# Fitting a minibinder to a DUF1579 surface

This site on a DUF1579 domain-containing protein from Chloroflexota poses a problem of mixed chemistry. Its strands and loops place valines, an isoleucine and tyrosines close to several acidic side chains. A binder has to cover the greasy patches while leaving each carboxylate either water or a polar partner.

The target sequence: MQTKNDGRNDFDFLLGTWKVHHRRLVERLKGSTDWEEFDGDTVDRKILNGLGNLDENIIHRKTGPVHAISLRLFDPESKEWSIYWSTDLTGTLDVPMIGGFKDGGGEFYSQEVSEGRHIYSRFIWSKITEKSAQWEQAFSEDGGKTWETNWIMEFERA

The starting minibinder, 78 residues long: EPLRMFEVLTMVYKALEELAKEGGIKILFAGPVDIKVILIVVEKNGKAYPFYLEAKEFREASFAETREILEKVLSKVQ

Computed backbone of the complex, before any changes:
Amino acid sequence: MQTKNDGRNDFDFLLGTWKVHHRRLVERLKGSTDWEEFDGDTVDRKILNGLGNLDENIIHRKTGPVHAISLRLFDPESKEWSIYWSTDLTGTLDVPMIGGFKDGGGEFYSQEVSEGRHIYSRFIWSKITEKSAQWEQAFSEDGGKTWETNWIMEFERA
Amino acid sequence: EPLRMFEVLTMVYKALEELAKEGGIKILFAGPVDIKVILIVVEKNGKAYPFYLEAKEFREASFAETREILEKVLSKVQ
Repeated sequence: MQTKNDGRNDFDFLLGTWKVHHRRLVERLKGSTDWEEFDGDTVDRKILNGLGNLDENIIHRKTGPVHAISLRLFDPESKEWSIYWSTDLTGTLDVPMIGGFKDGGGEFYSQEVSEGRHIYSRFIWSKITEKSAQWEQAFSEDGGKTWETNWIMEFERA
Repeated sequence: EPLRMFEVLTMVYKALEELAKEGGIKILFAGPVDIKVILIVVEKNGKAYPFYLEAKEFREASFAETREILEKVLSKVQ
């Protein structure tokens, strides 16, 4: 069909099978320095004729495996990506993280006000090569003035 | 150049927080539904009011224009 350089191929690096090393903060938004580490496996594939991708991943937490998906959808109009998350612990979709890629890195954001809390969330995809990538999540309680990184994933192609 | 969704959310939530404080309205929820739709739910006098906002209404708006749009939306809260 159309060959587009509008950003819809910007997640193509992620297609395939990965070993993922996880580092996750034990307590969020508390100034904690306690991190836990575990590994996971991820398989990502194109869906919707290239308008999106879907991964299935297994996260080997010390308390047992968690099965999760990330659903990523590209909007041709705004040229932005939406990233949705669900696990077998909840069976619900999280509020989407929205953003895109620039200069070899990706930034995705969401903001949610619920029950008296206003939390900013940020994903960063960085250090992207054919065989590796890094993802991280951070939260902010002060409107994006300061950020606490609480989860890092280091992808190595299997 | 149109605002990215992050910039839209930032601007909309700032305006919403200001107007809610001014009008004695409590914000129960605010968040994106998808790339095109933002849900806000506010409460006044024990009643909850949901509003679905189209992101495109804000992508080329100034903060002042954003406030005006939200004032009209919130004028329906009794």

All structures and outcomes here come from a structure prediction model, and none has been tested by experiment. Each round mutates the parent, meaning the best design so far. Target residues are always identified as such, and all others belong to the binder.

## The first strand and the loop after it

Round 1. If we make F29R, do we lose affinity?

Prediction: No, we gain it. F29, on the first strand, only grazes target E112 and V113, whereas arginine forms a salt bridge with that glutamate. Meanwhile, Y13 loses its packing against target Q111, and P32 against target V95. The ion pair may help, but so may simply removing a poorly engaged aromatic ring. F29R is carried forward.

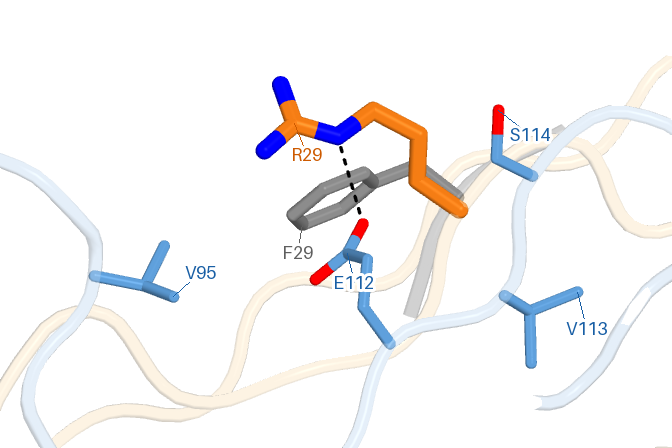
F29R, with the old side chain in gray, the new one in orange, and target V95, E112, V113 and S114 in blue. In every panel, a dashed line is a polar contact in that particular model; only those that persist from model to model count as bonds in the text.

Round 2. Is the I27W/I35L variant a stronger or weaker binder than the parent?

Prediction: Weaker. W27 keeps the strand's contact with target V113 and adds target H118. In the loop, L35 still meets target D75, E80 and I98, and adds target W81 and S82. F6 and Y13 gain contacts with target Q111, while P32 leaves target P96. These mostly richer contacts don't explain the decline, and the parent stays.

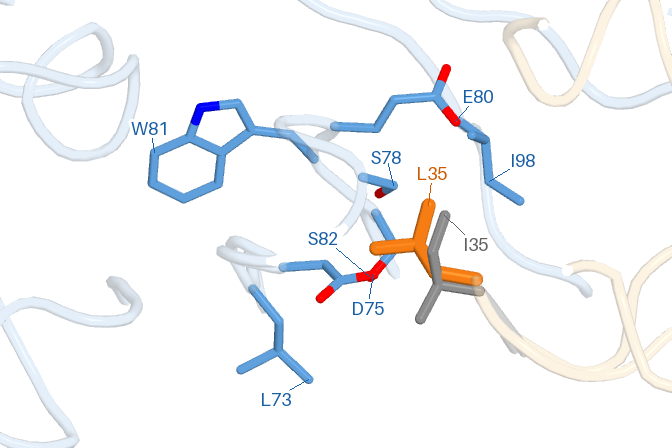
I35L among target D75, E80, W81, S82 and I98.

Round 3. Does A30W/V33L compromise binding relative to the parent?

Prediction: No, it matches it. A30 rests against target V113 and shares a backbone hydrogen bond with it. Tryptophan keeps the packing but loses that bond, instead touching and hydrogen bonding to target Q111, possibly an even trade. Further along the strand, residue 33 only skims target Y84 and P96 either way. Neither mutation is kept.

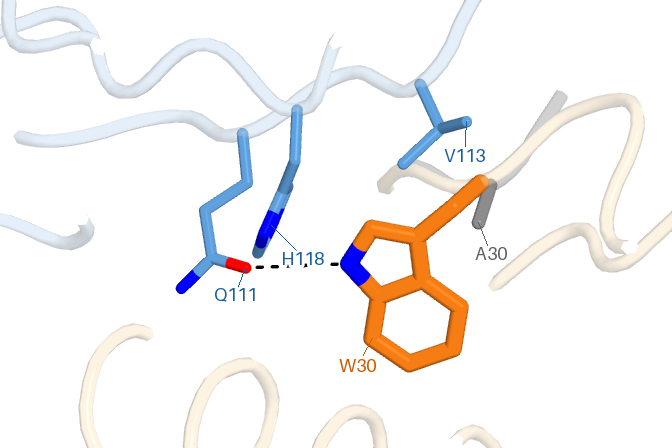
A30W beside target Q111, V113 and H118.

Round 4. Might the A30E variant be expected to bind the target more poorly?

Prediction: No; binding should be similar. Glutamate gives up both interactions with target V113 and leans on target Q111. Position 30 seems to tolerate quite different chemistries, and the parent is unchanged.

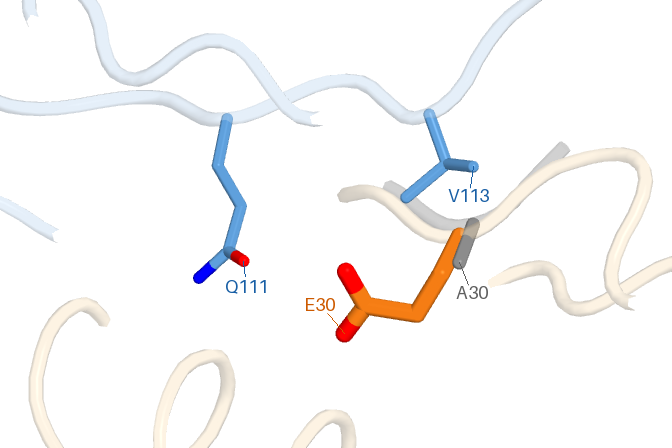
A30E with target Q111 and V113.

## The first helix and the end of the strand

Round 5. Would you expect L9Y/Y13M to loosen this binder's hold on the target?

Prediction: Yes, it loosens. On the first helix, Y9 retains leucine's contact with target Q111 and adds target Y120. M13 stays against target V113 but loses tyrosine's packing with target H118. New links from E17 to target H118 and from K36 to target D75 don't make up the difference. Losing the ring at 13 or crowding position 9 could be responsible, and both mutations are dropped.

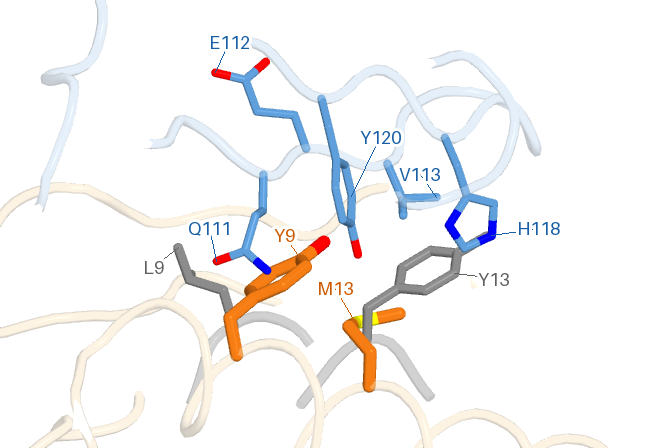
L9Y/Y13M facing target Q111, V113, H118 and Y120.

Round 6. If we make P32R/V33W, do we lose affinity?

Prediction: Yes, affinity falls sharply. P32 lies against target P96, whereas arginine contacts target I98 instead. W33, despite its bulk, hardly reaches target P96, and K36 picks up a salt bridge with target D75. Proline's compact, rigid ring may suit this nonpolar patch better than a long charged chain, though the tryptophan could share the blame. The parent stands.

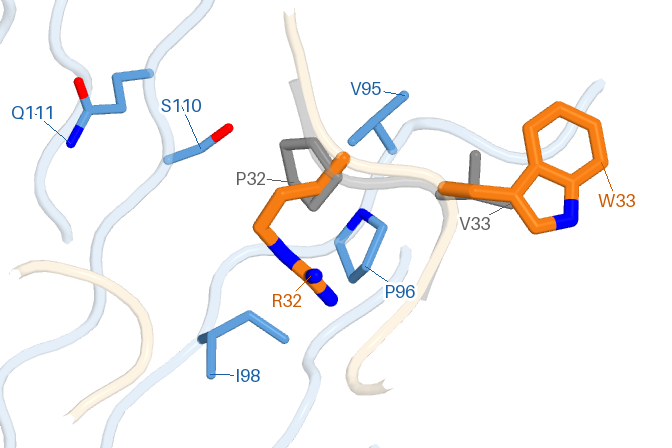
P32R/V33W near target V95, P96 and I98.

Round 7. Is the F6M/Y13N variant a stronger or weaker binder than the parent?

Prediction: Weaker. On the helix, M6 touches target Y109 and Y120 just as phenylalanine does. N13 keeps contact with target H118 and hydrogen bonds to target Q111, but no longer covers target V113. K36 again pairs with target D75. Reduced nonpolar coverage at 13 is a plausible cause, although this pair cannot isolate it. Neither mutation is retained.

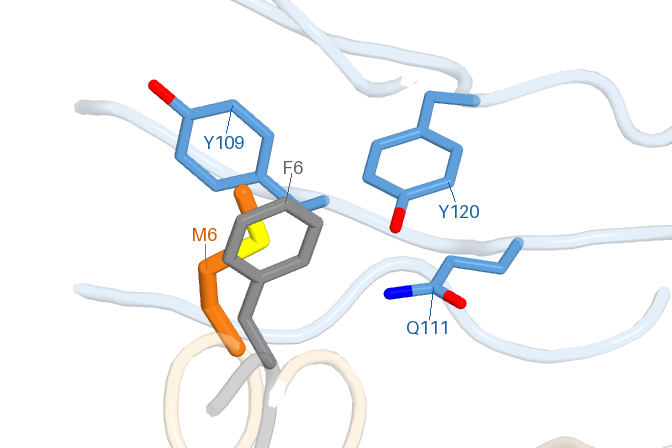
F6M next to target Y109, Q111 and Y120.

## Charges around the interface

Round 8. Does R29K compromise binding relative to the parent?

Prediction: No, the two are level. Lysine keeps the positive charge but loses the salt bridge to target E112 and merely brushes target V113. That suggests the bridge is not essential to the predicted gain in round 1. R29 stays.

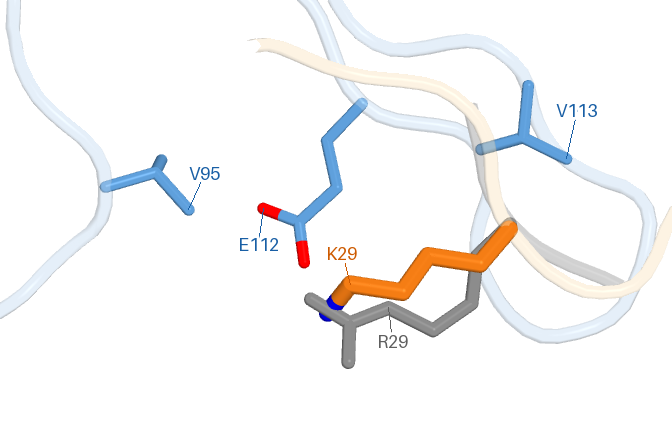
R29K with target V95, E112 and V113.

Round 9. Might the R29M/K36E variant be expected to bind more poorly?

Prediction: No; it should bind about as well. M29 swaps the bridge to target E112 for packing against target Q111 and V113. In the loop, E36 loses lysine's bridge to target E77, touches target S78 and sits near the like charge of target E80. The binder also shifts, moving L9 from target Q111 to target Y109 and Y120, which may offset the poorer electrostatics. The parent is retained.

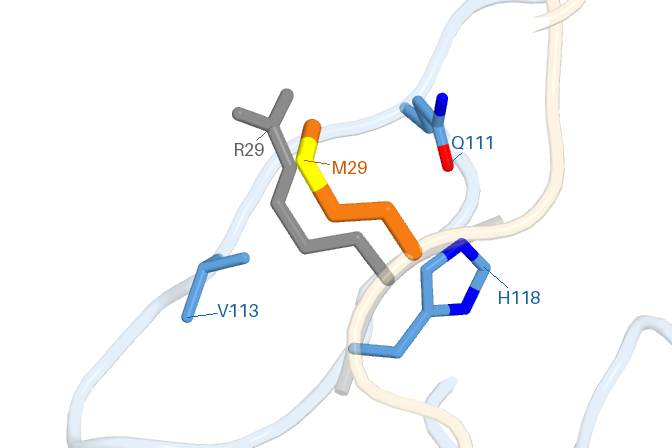
R29M near target Q111, V113 and H118, with the old binder laid onto the new pose.

Round 10. Would you expect K36R to loosen the binder's hold?

Prediction: No, the hold is unchanged. The loop's salt bridge moves from target E77 to target D75, and one carboxylate appears to serve as well as the other. K36 remains.

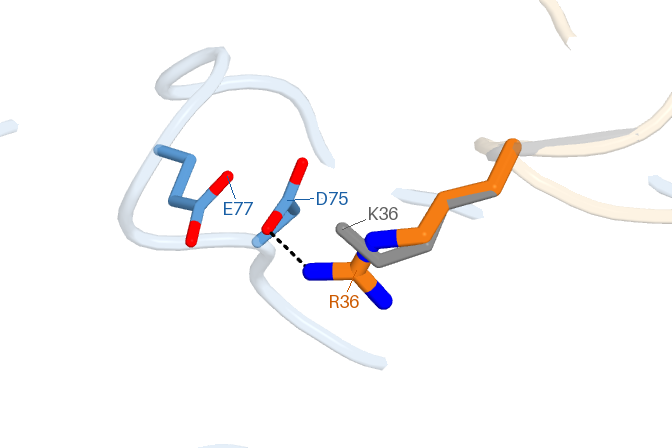
K36R beside target D75 and E77.

Round 11. If we make R4G, do we lose affinity?

Prediction: No, affinity is kept. R4, in the loop before the first helix, makes only glancing contact with target E80 in this parent, as does glycine. There seems to be little to lose, and the mutation is not adopted.

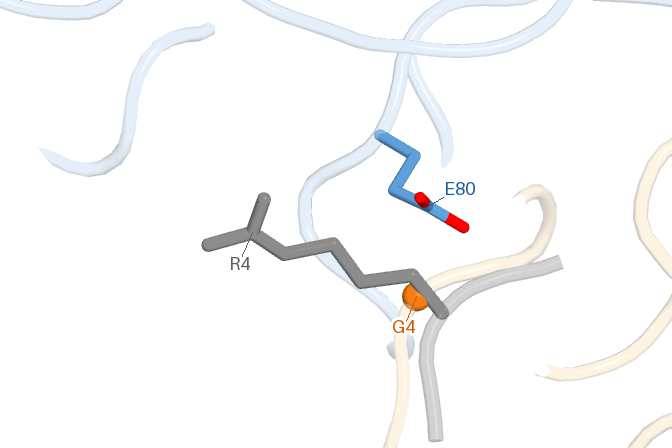
R4G near target E80.

## Packing along the helix and strands

Round 12. Is the F6A variant a stronger or weaker binder than the parent?

Prediction: Stronger. Phenylalanine lies against target Y109 and Y120, while alanine reaches only the former. The contacts alone don't explain the gain. A small side chain that favors helices may let this one settle more comfortably against the target. F6A joins F29R in the parent.

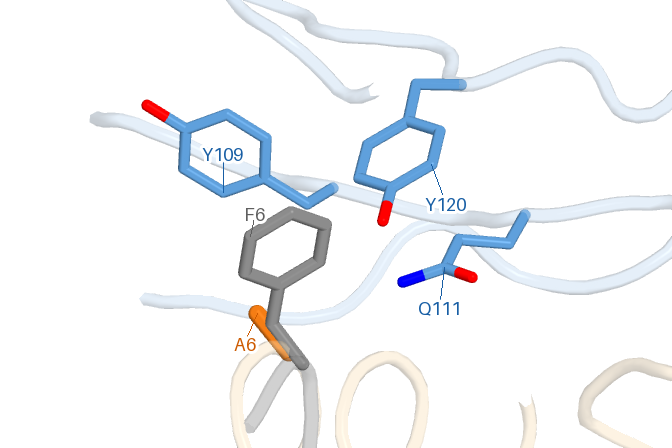
F6A facing target Y109, Q111 and Y120.

Round 13. Does A30F/G31Y compromise binding relative to the parent?

Prediction: No, it's an improvement. F30 adds packing against target Q111 while keeping both the contact and the backbone hydrogen bond with target V113. Where G31 scarcely meets target Q111, tyrosine lies across target V95 and E112. R29 bridges to target E112, hydrogen bonds to the backbone of target V113 and touches target S114, although P32 leaves target P96. The rings probably broaden the strand's footprint, but neither can be credited alone. Both are carried forward.

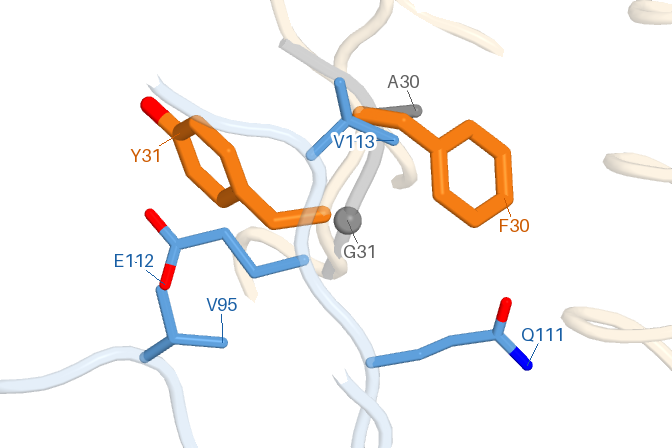
A30F/G31Y with target V95, Q111, E112 and V113.

Round 14. Might the L39A variant be expected to bind the target more poorly?

Prediction: No; similar binding is expected. Position 39, on the second strand, has no consistent contact with the target as either residue, which probably explains the indifference. L39 stays.

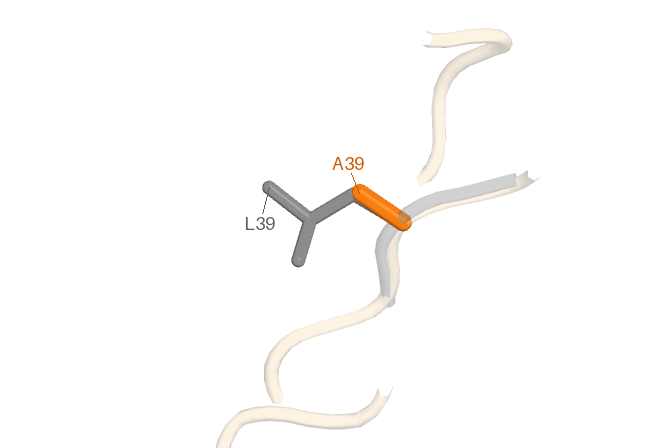
L39A, with no target residue close enough to be drawn.

Round 15. Would you expect M5H/P32E to loosen the binder's grip?

Prediction: Yes, it loosens. At the start of the helix, M5 touches target I98 and makes a backbone hydrogen bond to target E80. Histidine still engages both. On the strand, glutamate gives up proline's packing against target V95 and only skirts target V95, P96 and I98. As in round 6, a charge seems poorly suited to this patch, though a second mutation again clouds the cause. The parent stands.

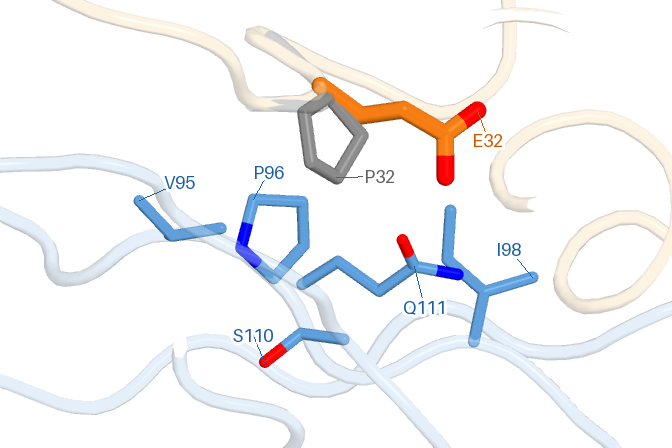
P32E near target V95, P96 and I98.

Round 16. If we make D34Y, do we lose affinity?

Prediction: No, it holds steady. At the end of the first strand, aspartate only grazes target Y84, P96 and I98, and tyrosine grazes just the first two. The ring apparently finds nothing to settle against, and it is not kept.

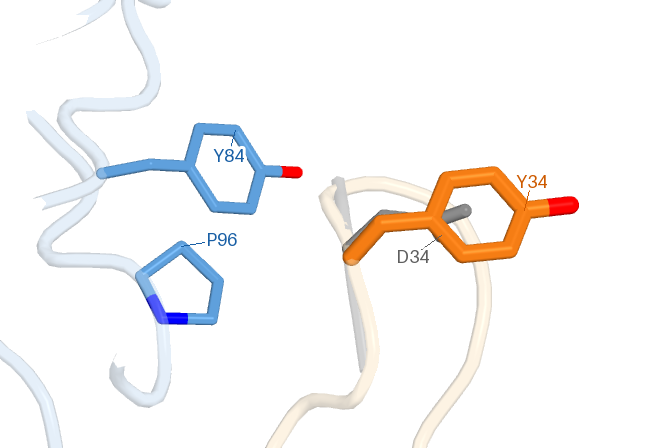
D34Y beside target Y84 and P96.

## The whole interface

The best design is F6A/F29R/A30F/G31Y. It is predicted to bind far better than the start, and its interface is modelled with confidence.

Its sequence: EPLRMAEVLTMVYKALEELAKEGGIKILRFYPVDIKVILIVVEKNGKAYPFYLEAKEFREASFAETREILEKVLSKVQ

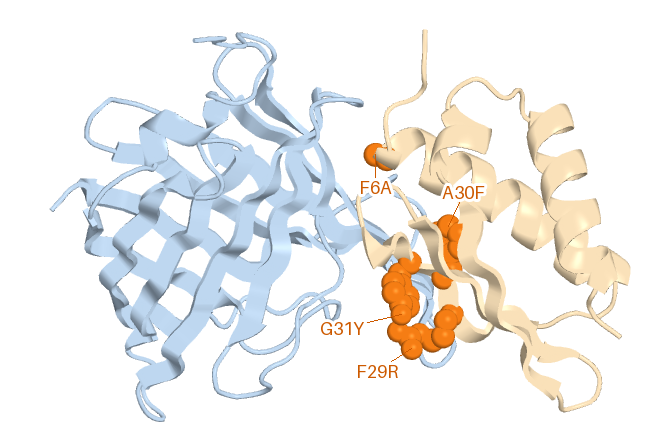
The final complex, with the target in pale blue, the binder in pale orange, and the side chains that differ from the start as orange spheres.

The predictions favor a first strand that hydrogen bonds to the backbone of target V113 and carries an aromatic pair at 30 and 31, covering target V95 and Q111 through V113. Arginine at 29 complements target E112, though lysine does about as well, as does methionine alongside K36E.

On the first helix, they favor alanine over phenylalanine at 6, and tyrosine at 13 against target V113 and H118. M5 and L9 supply nonpolar packing, and T10 hydrogen bonds to target Q111 and Y120. At the acidic patch, I35 nestles among target D75, E80 and I98, K36 pairs with target E77, and R4 and R59 pair with target E80, although the charges at 4 and 36 appear dispensable.

The changes to avoid are a charged residue in place of P32, the loss of the ring at 13, and the I27W/I35L combination. All of these warnings come from double mutants, so the cautious reading of the predictions is to keep proline at 32, tyrosine at 13 and isoleucine at 27 and 35.